Antibody Fv variants against a Bacillaceae CxxH/CxxC protein

The target is a CxxH/CxxC protein from Bacillaceae: MAVTVAVSSSQVMEMKNIYCCKEHVEYGLEEVINESEVPPKLEEVKEQLPTVTCEYCGQLAEYIVSN

The starting Fv, numbered sequentially along each chain: VH: QVELVQSGAEVKKPGESLKISCKGSGYNFGILPIGWVRQAPGKGLEWMGEILPDIGRTEYSPSFQGQVTISADKSISTAYLQWSSLKASDTAMYYCARARRIYRRLDYWGQGTLVTVSS VL: DIALTQPASVSGSPGQSITISCTGTSSNNVDINSVSWYQQHPGKAPKLMIYEVSERPSGVSNRFSGSKSGNTASLTISGLQAEDEADYYCSSVEYSSPYWVFGGGTKLTVL

Every structure and binding outcome here is a computational prediction, not a measurement.

The first mutant is VH p.Ile102Val + p.Tyr103Asp, in CDR-H3. Ile102 sits against target Met15, Ile18, Glu31, Val32 and Glu35, and Tyr103 against Met15 and Glu35. Applied to this binder, the pair is predicted to be detrimental to binding, so the starting Fv remains the reference, meaning the best design so far. No reliable pose emerges. Smaller side chains and an acid near target Glu35 are both plausible costs, but the edits can't be judged separately.

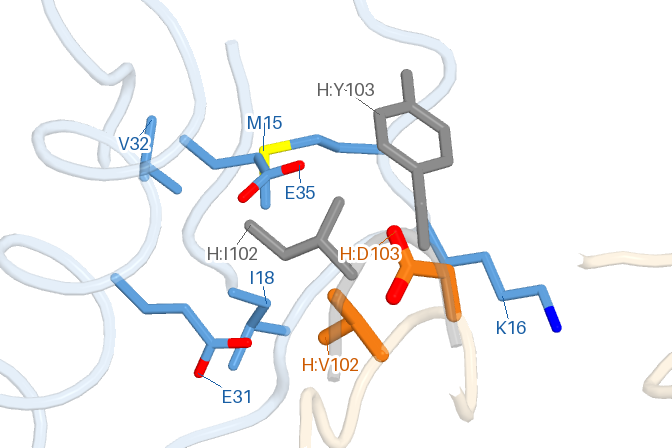
VH p.Ile102Val + p.Tyr103Asp, with old side chains in gray, new ones in orange, and target residues including Met15, Ile18 and Glu35 in blue. Throughout, dashed lines are the polar contacts of just the one model drawn; the text follows the consensus of the predictions, so the two can differ.

VH p.Asp54Ala replaces a CDR-H2 residue that touches target Tyr27 and hydrogen bonds to it. This mutant is expected to bind much like the reference, which stays. Alanine keeps the contact without the hydrogen bond, while VH Ile55 loses target His24 and VH Arg57 loses target Cys57. Those interactions apparently contribute little in this background.

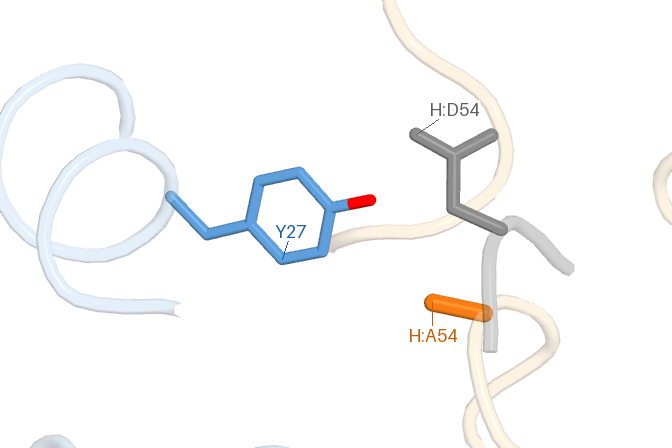
VH p.Asp54Ala beside target Tyr27.

VH p.Arg100Lys changes a CDR-H3 residue salt-bridged to target Glu35. Placed in the reference, it leaves predicted binding about where it was and isn't kept. Lysine makes the same bridge, though VH Arg101 loses contact with target Glu55. Either positive side chain seems to serve.

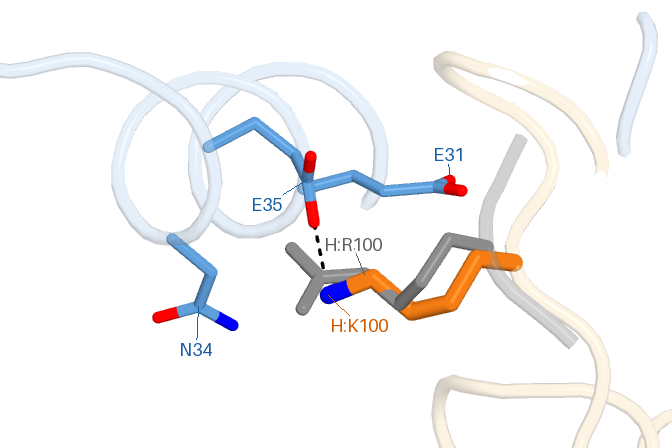
VH p.Arg100Lys with target Glu31, Asn34 and Glu35.

VL p.Ser34Phe alters a CDR-L1 serine with no steady target contact. The edit is predicted to be detrimental to binding and is dropped. The complex can't be modelled with confidence, so contacts don't explain the result. A bulky ring might crowd the neighboring loops.

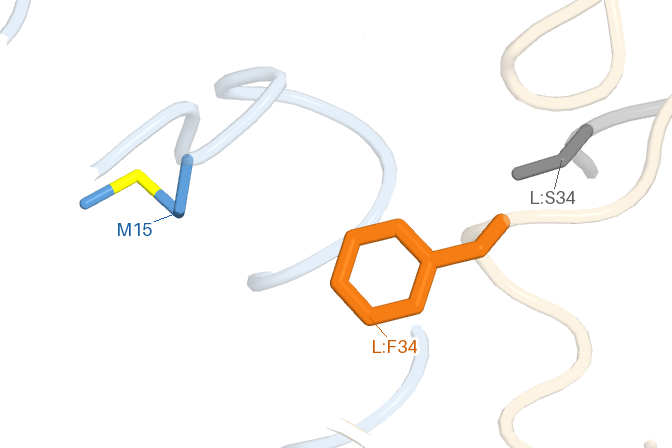
VL p.Ser34Phe with target Met15.

VL p.Glu52Leu is in CDR-L2, where the glutamate has no consistent partner on the target. The prediction is looser binding, and the reference stands. With no dependable pose and no direct contact to lose, the cause is unclear.

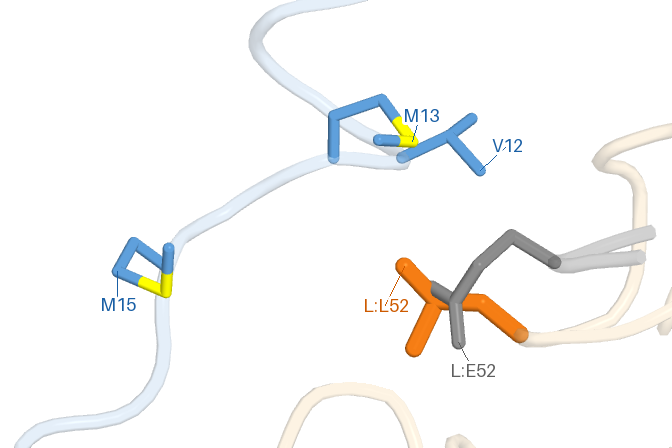
VL p.Glu52Leu with target Val12, Met13 and Met15.

Next is VH p.Leu52Asp + VL p.Ser96Asn. Leu52 in CDR-H2 rests against target Tyr56, while Ser96 in CDR-L3 has no steady contact. Together the edits shift predicted binding unfavorably, and neither is kept. The pose is uncertain. Aspartate is probably a poor substitute for a hydrophobic group against an aromatic ring, although the VL edit may contribute.

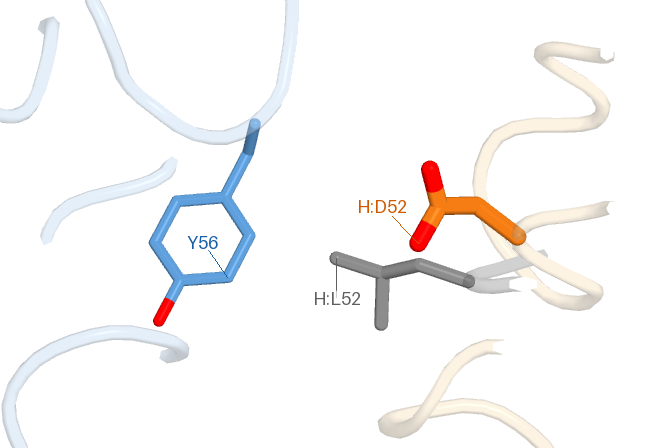
VH p.Leu52Asp beside target Tyr56.

VH p.Leu52Tyr changes that same neighbor of target Tyr56 on its own. It is predicted to be detrimental to binding, so leucine stays. Again there is no trustworthy pose. Tyrosine may be too large or rigid here, and a preference for a medium-sized nonpolar side chain would fit both mutants at this position.

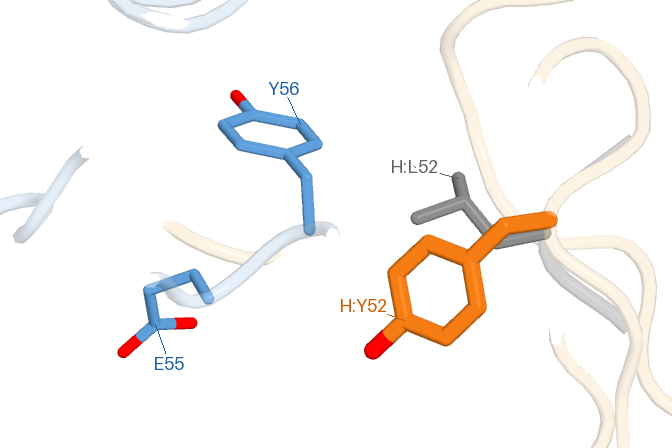
VH p.Leu52Tyr with target Glu55 and Tyr56.

In VH p.Ile102Leu + VL p.Pro98Arg, the old isoleucine touches target Met15, Ile18, Glu31, Val32 and Glu35, and the CDR-L3 proline has no steady contact. This mutant is predicted to bind more tightly and becomes the reference, with both edits carried forward.

The pose shifts. VH Leu102 lies against target Ile18, Val32 and Glu35, and VL Arg98 forms a salt bridge with target Glu55. VH Arg57 and Arg101 gain hydrogen bonds to the target backbone at Cys54 and Glu55, respectively. VH Arg101 also reaches target Ile18, while VH Tyr103 loses target Met15. The new charge pair and leucine's different branching could each help, but this mutant doesn't separate them.

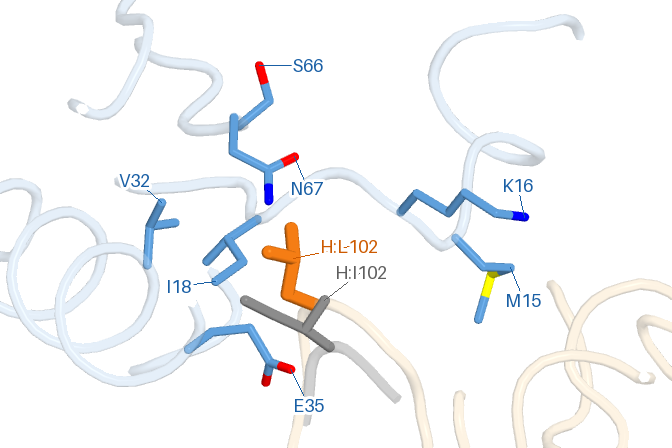
VH p.Ile102Leu among target residues including Ile18, Val32 and Glu35.

VH p.Leu32Arg + p.Arg57Leu edits CDR-H1 and CDR-H2. Leu32 touches target Glu31, while Arg57 touches target Cys57 and hydrogen bonds to the backbone of target Cys54. Placed in the reference, the pair shifts predicted binding sharply for the worse and is discarded. No convincing pose is found. Arginine near a glutamate sounds attractive, but it may not fit beside the arginine-rich CDR-H3, and leucine can't make the side-chain hydrogen bond at VH 57. Either edit could be responsible.

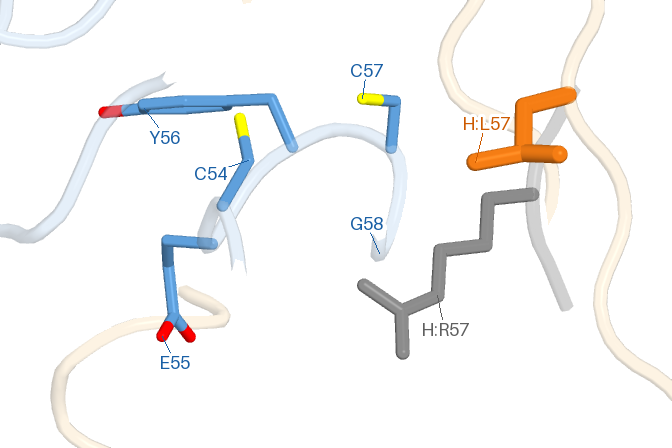
VH p.Arg57Leu with the target loop from Cys54 to Gly58.

VH p.Arg101Leu replaces a well-connected CDR-H3 residue. Arg101 touches target Ile18, Glu31, Glu55 and Tyr56, with salt bridges and backbone-involving hydrogen bonds to both glutamates. Applied to this binder, the edit is predicted to be beneficial, and it joins the reference.

In a shifted pose, leucine keeps the backbone hydrogen bond to target Glu31 and touches Glu31, Glu55 and Tyr56. VH Arg100 now bridges to target Glu31, VH Ile55 reaches target Cys57, and VH Tyr103 reaches target Met13. VH Leu32 loses target Glu31, and VH Arg57 and Arg104 lose their hydrogen bonds to the target backbone. My reading is that leucine suits the surface beside target Tyr56 while a neighbor takes over the charge pairing. Burying a charge costs desolvation energy that salt bridges don't always repay.

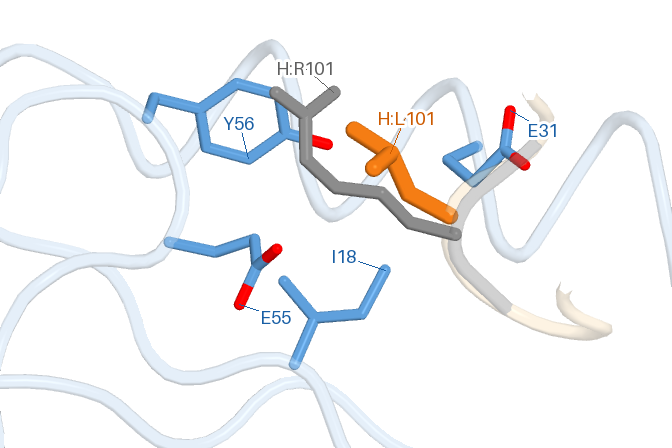
VH p.Arg101Leu with target Ile18, Glu31, Glu55 and Tyr56, the old binder laid onto the new pose.

VH p.Arg57Tyr changes a residue that now touches only target Cys57. The mutant is expected to bind more tightly and becomes the reference. Tyrosine lies along target Tyr56, Cys57 and Gly58. Meanwhile VH Ile55 loses target Cys57, VH Leu101 loses target Glu55, and VL Arg98 loses a hydrogen bond to the backbone of target Cys54. A flat ring probably covers this loop well enough to outweigh those losses.

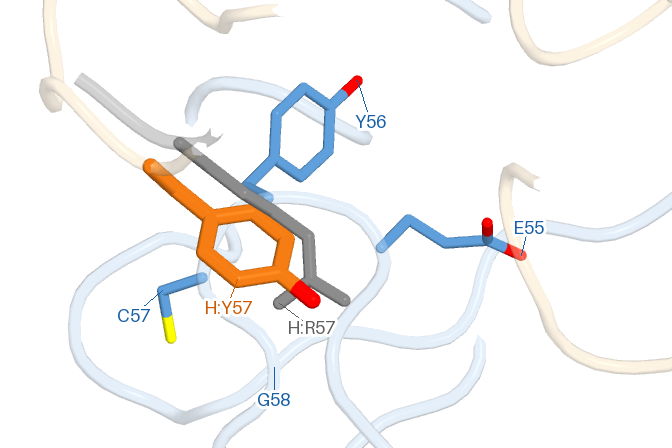
VH p.Arg57Tyr with target Glu55, Tyr56, Cys57 and Gly58.

VL p.Glu55Arg reverses the charge of a CDR-L2 residue touching target Met13. It leaves predicted binding essentially unchanged and isn't adopted. Arginine finds no steady partner, suggesting that neither the charge nor the methionine contact matters much here.

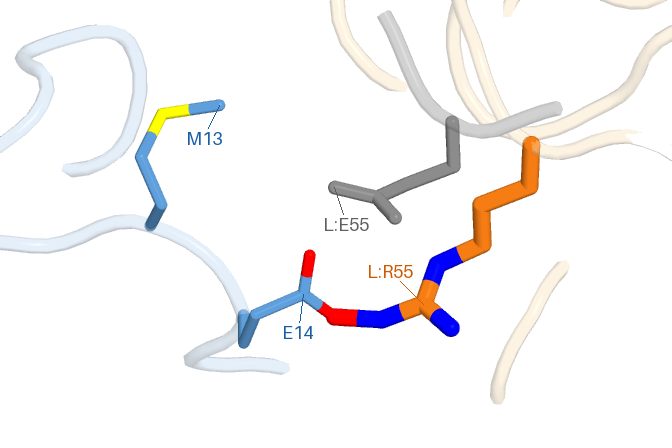
VL p.Glu55Arg with target Met13 and Glu14.

VH p.Leu101Lys + p.Leu102Thr changes adjacent CDR-H3 residues. Leu101 touches target Tyr56 and has a backbone hydrogen bond to target Glu31, while Leu102 nestles among target Lys16, Asn17, Ile18, Val32 and Glu35. The pair is predicted to be strongly detrimental, so both leucines stay.

Lysine keeps the hydrogen bond, touches target Ile18, Glu31, Glu55 and Tyr56, and bridges to Glu55. Threonine gains a backbone hydrogen bond to target Glu31 but touches only Glu31 and Glu35. VL Arg98 loses its salt bridge, and VH Arg100 loses its packing against target Glu35. The loss of hydrophobic contact with target Ile18 and Val32 at VH 102 is a likely cost, though restoring a charge at VH 101 may also hurt.

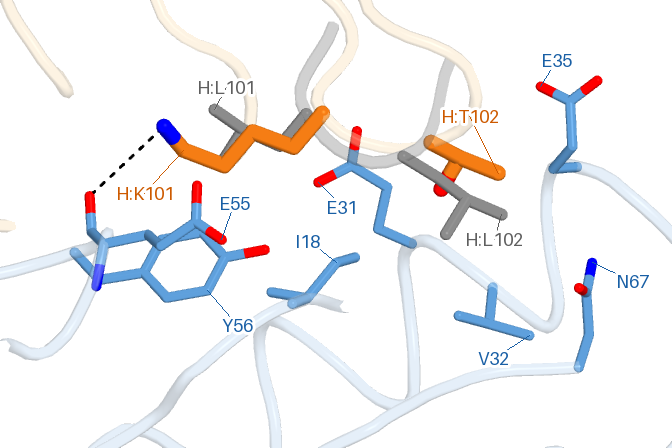
VH p.Leu101Lys + p.Leu102Thr with target Ile18, Glu31, Val32, Glu35, Glu55 and Tyr56.

In VH p.Asp54Asn + p.Arg104His, the old aspartate hydrogen bonds to target Tyr27 and the CDR-H3 arginine bridges to target Glu55. This mutant is predicted to bind far more loosely and is dropped. Its placement on the target is unresolved. Since alanine was tolerated at VH 54, I suspect the shorter, mostly neutral histidine. However, that was an earlier background, and asparagine isn't tested alone.

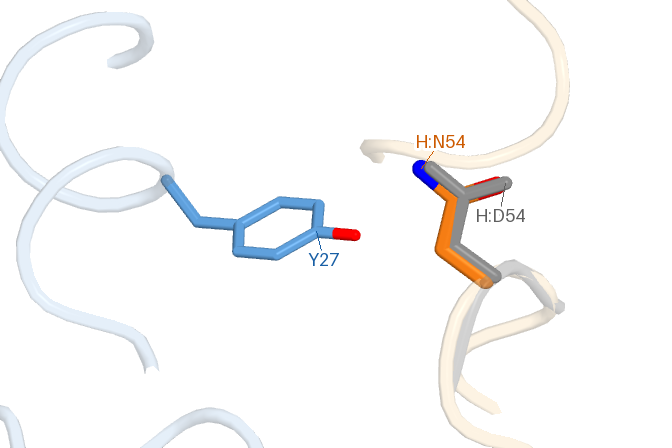
VH p.Asp54Asn beside target Tyr27, the mutant laid onto the earlier design's pose.

VH p.Tyr57Phe + VL p.Ser54Asp pairs the tyrosine lying along target Tyr56, Cys57 and Gly58 with a CDR-L2 serine that has no steady contact. The edits leave predicted binding about where it was, and the reference is unchanged. Phenylalanine covers the same residues and aspartate finds no partner, so the ring appears to matter more than its hydroxyl.

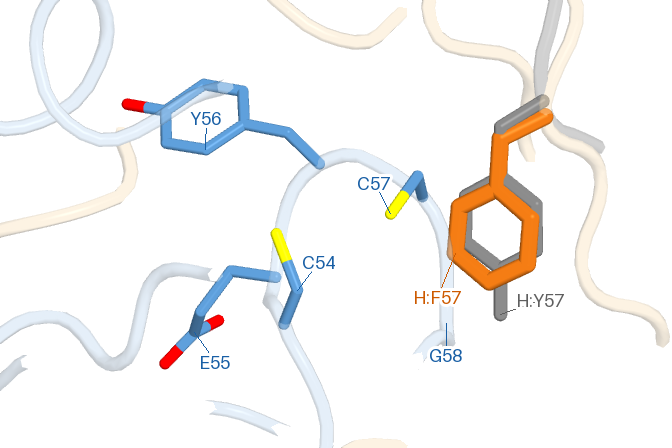
VH p.Tyr57Phe with the target loop from Cys54 to Gly58.

VL p.Glu55Leu puts a hydrophobic residue at the position touching target Met13. It is predicted to be neutral for binding and isn't kept. The pose shifts, leucine only grazes target Ser9 and Gln11, and VL Arg98 loses its salt bridge to target Glu55. VL 55 again looks tolerant, and that bridge seems dispensable, at least in this pose.

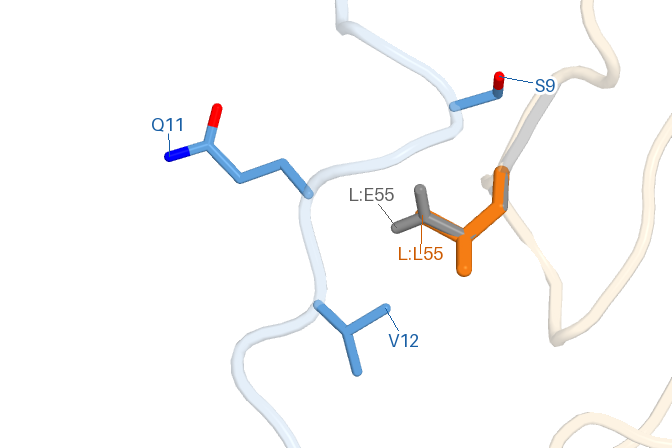
VL p.Glu55Leu with target Ser9, Gln11 and Val12, the old binder laid onto the new pose.

VH p.Tyr57Phe + p.Leu102Ile changes the ring on target Tyr56, Cys57 and Gly58, along with the leucine among target Lys16, Asn17, Ile18, Val32 and Glu35. The prediction is much looser binding, and neither edit is kept.

Both new residues retain those contacts, and isoleucine adds contact and a backbone hydrogen bond with target Glu31, which VH Leu101 now touches too. But the pose shifts, and VL Arg98 loses target Glu55 altogether. The contacts alone don't explain so large a drop. Because phenylalanine was tolerated in another pairing, isoleucine is the likelier cause, perhaps because branching next to the backbone changes how CDR-H3 sits.

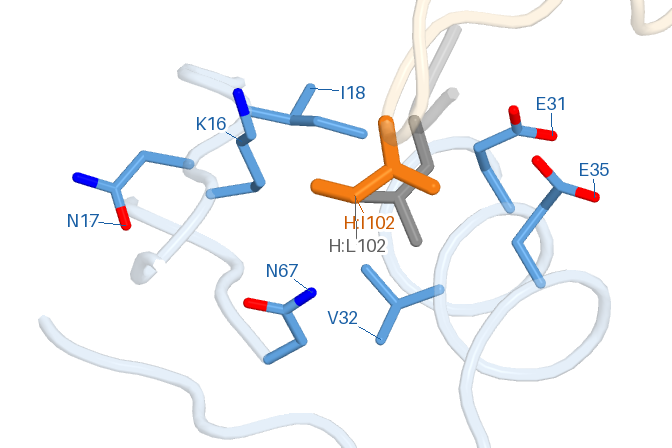
VH p.Leu102Ile with target Lys16, Asn17, Ile18, Glu31, Val32 and Glu35.

The best design overall carries VH p.Arg57Tyr + p.Arg101Leu + p.Ile102Leu + VL p.Pro98Arg. Its predicted binding is far better than that of the start, with moderate confidence in the modelled interface.

Its sequence: VH: QVELVQSGAEVKKPGESLKISCKGSGYNFGILPIGWVRQAPGKGLEWMGEILPDIGYTEYSPSFQGQVTISADKSISTAYLQWSSLKASDTAMYYCARARLLYRRLDYWGQGTLVTVSS VL: DIALTQPASVSGSPGQSITISCTGTSSNNVDINSVSWYQQHPGKAPKLMIYEVSERPSGVSNRFSGSKSGNTASLTISGLQAEDEADYYCSSVEYSSRYWVFGGGTKLTVL

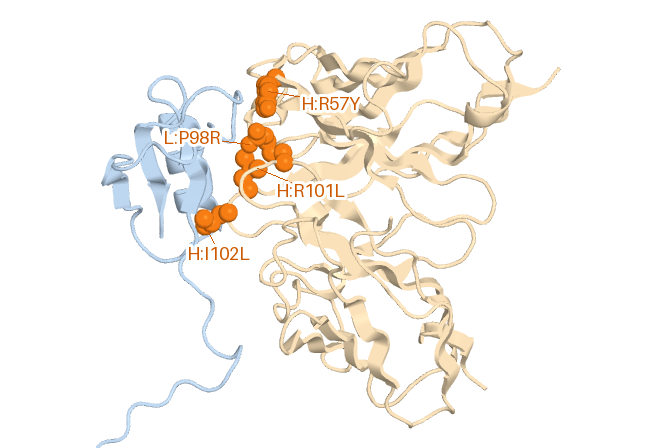
The final complex, with the target in pale blue, the binder in pale orange, and side chains that differ from the start as orange spheres.

For this target, the predictions favor a hydrophobic center in CDR-H3 with positive charges around it. Leucine is preferred at VH 101, against target Tyr56, and at VH 102, between the target's strand residue Ile18 and helix residue Val32. Beside them, VH Tyr103 touches target Met13, Lys16 and Glu35 and hydrogen bonds to Asn67. VH Arg100 pairs with target Glu31 and Glu35, VH Arg105 with target Glu35, and VH Arg104 and VL Arg98 with target Glu55. Lysine also serves at VH 100 in the starting background. VL Glu52, which ends up bridging to target Lys16, looks worth keeping.

In CDR-H2, the predictions favor leucine at VH 52 and an aromatic ring at VH 57, both on the target loop around Tyr56. VH Ile31, Asp54 and Ile55 cover target Tyr27, though the aspartate's hydrogen bond seems optional in the starting Fv. VL 55 tolerates varied chemistry.

They argue against tyrosine at VH 52, phenylalanine at VL 34 and leucine at VL 52. More tentatively, because the evidence comes from paired edits, they also disfavor beta-branched residues at VH 102, acids at VH 52 or 103, lysine at VH 101, arginine at VH 32 combined with leucine at VH 57, and giving up the charge at VH 104.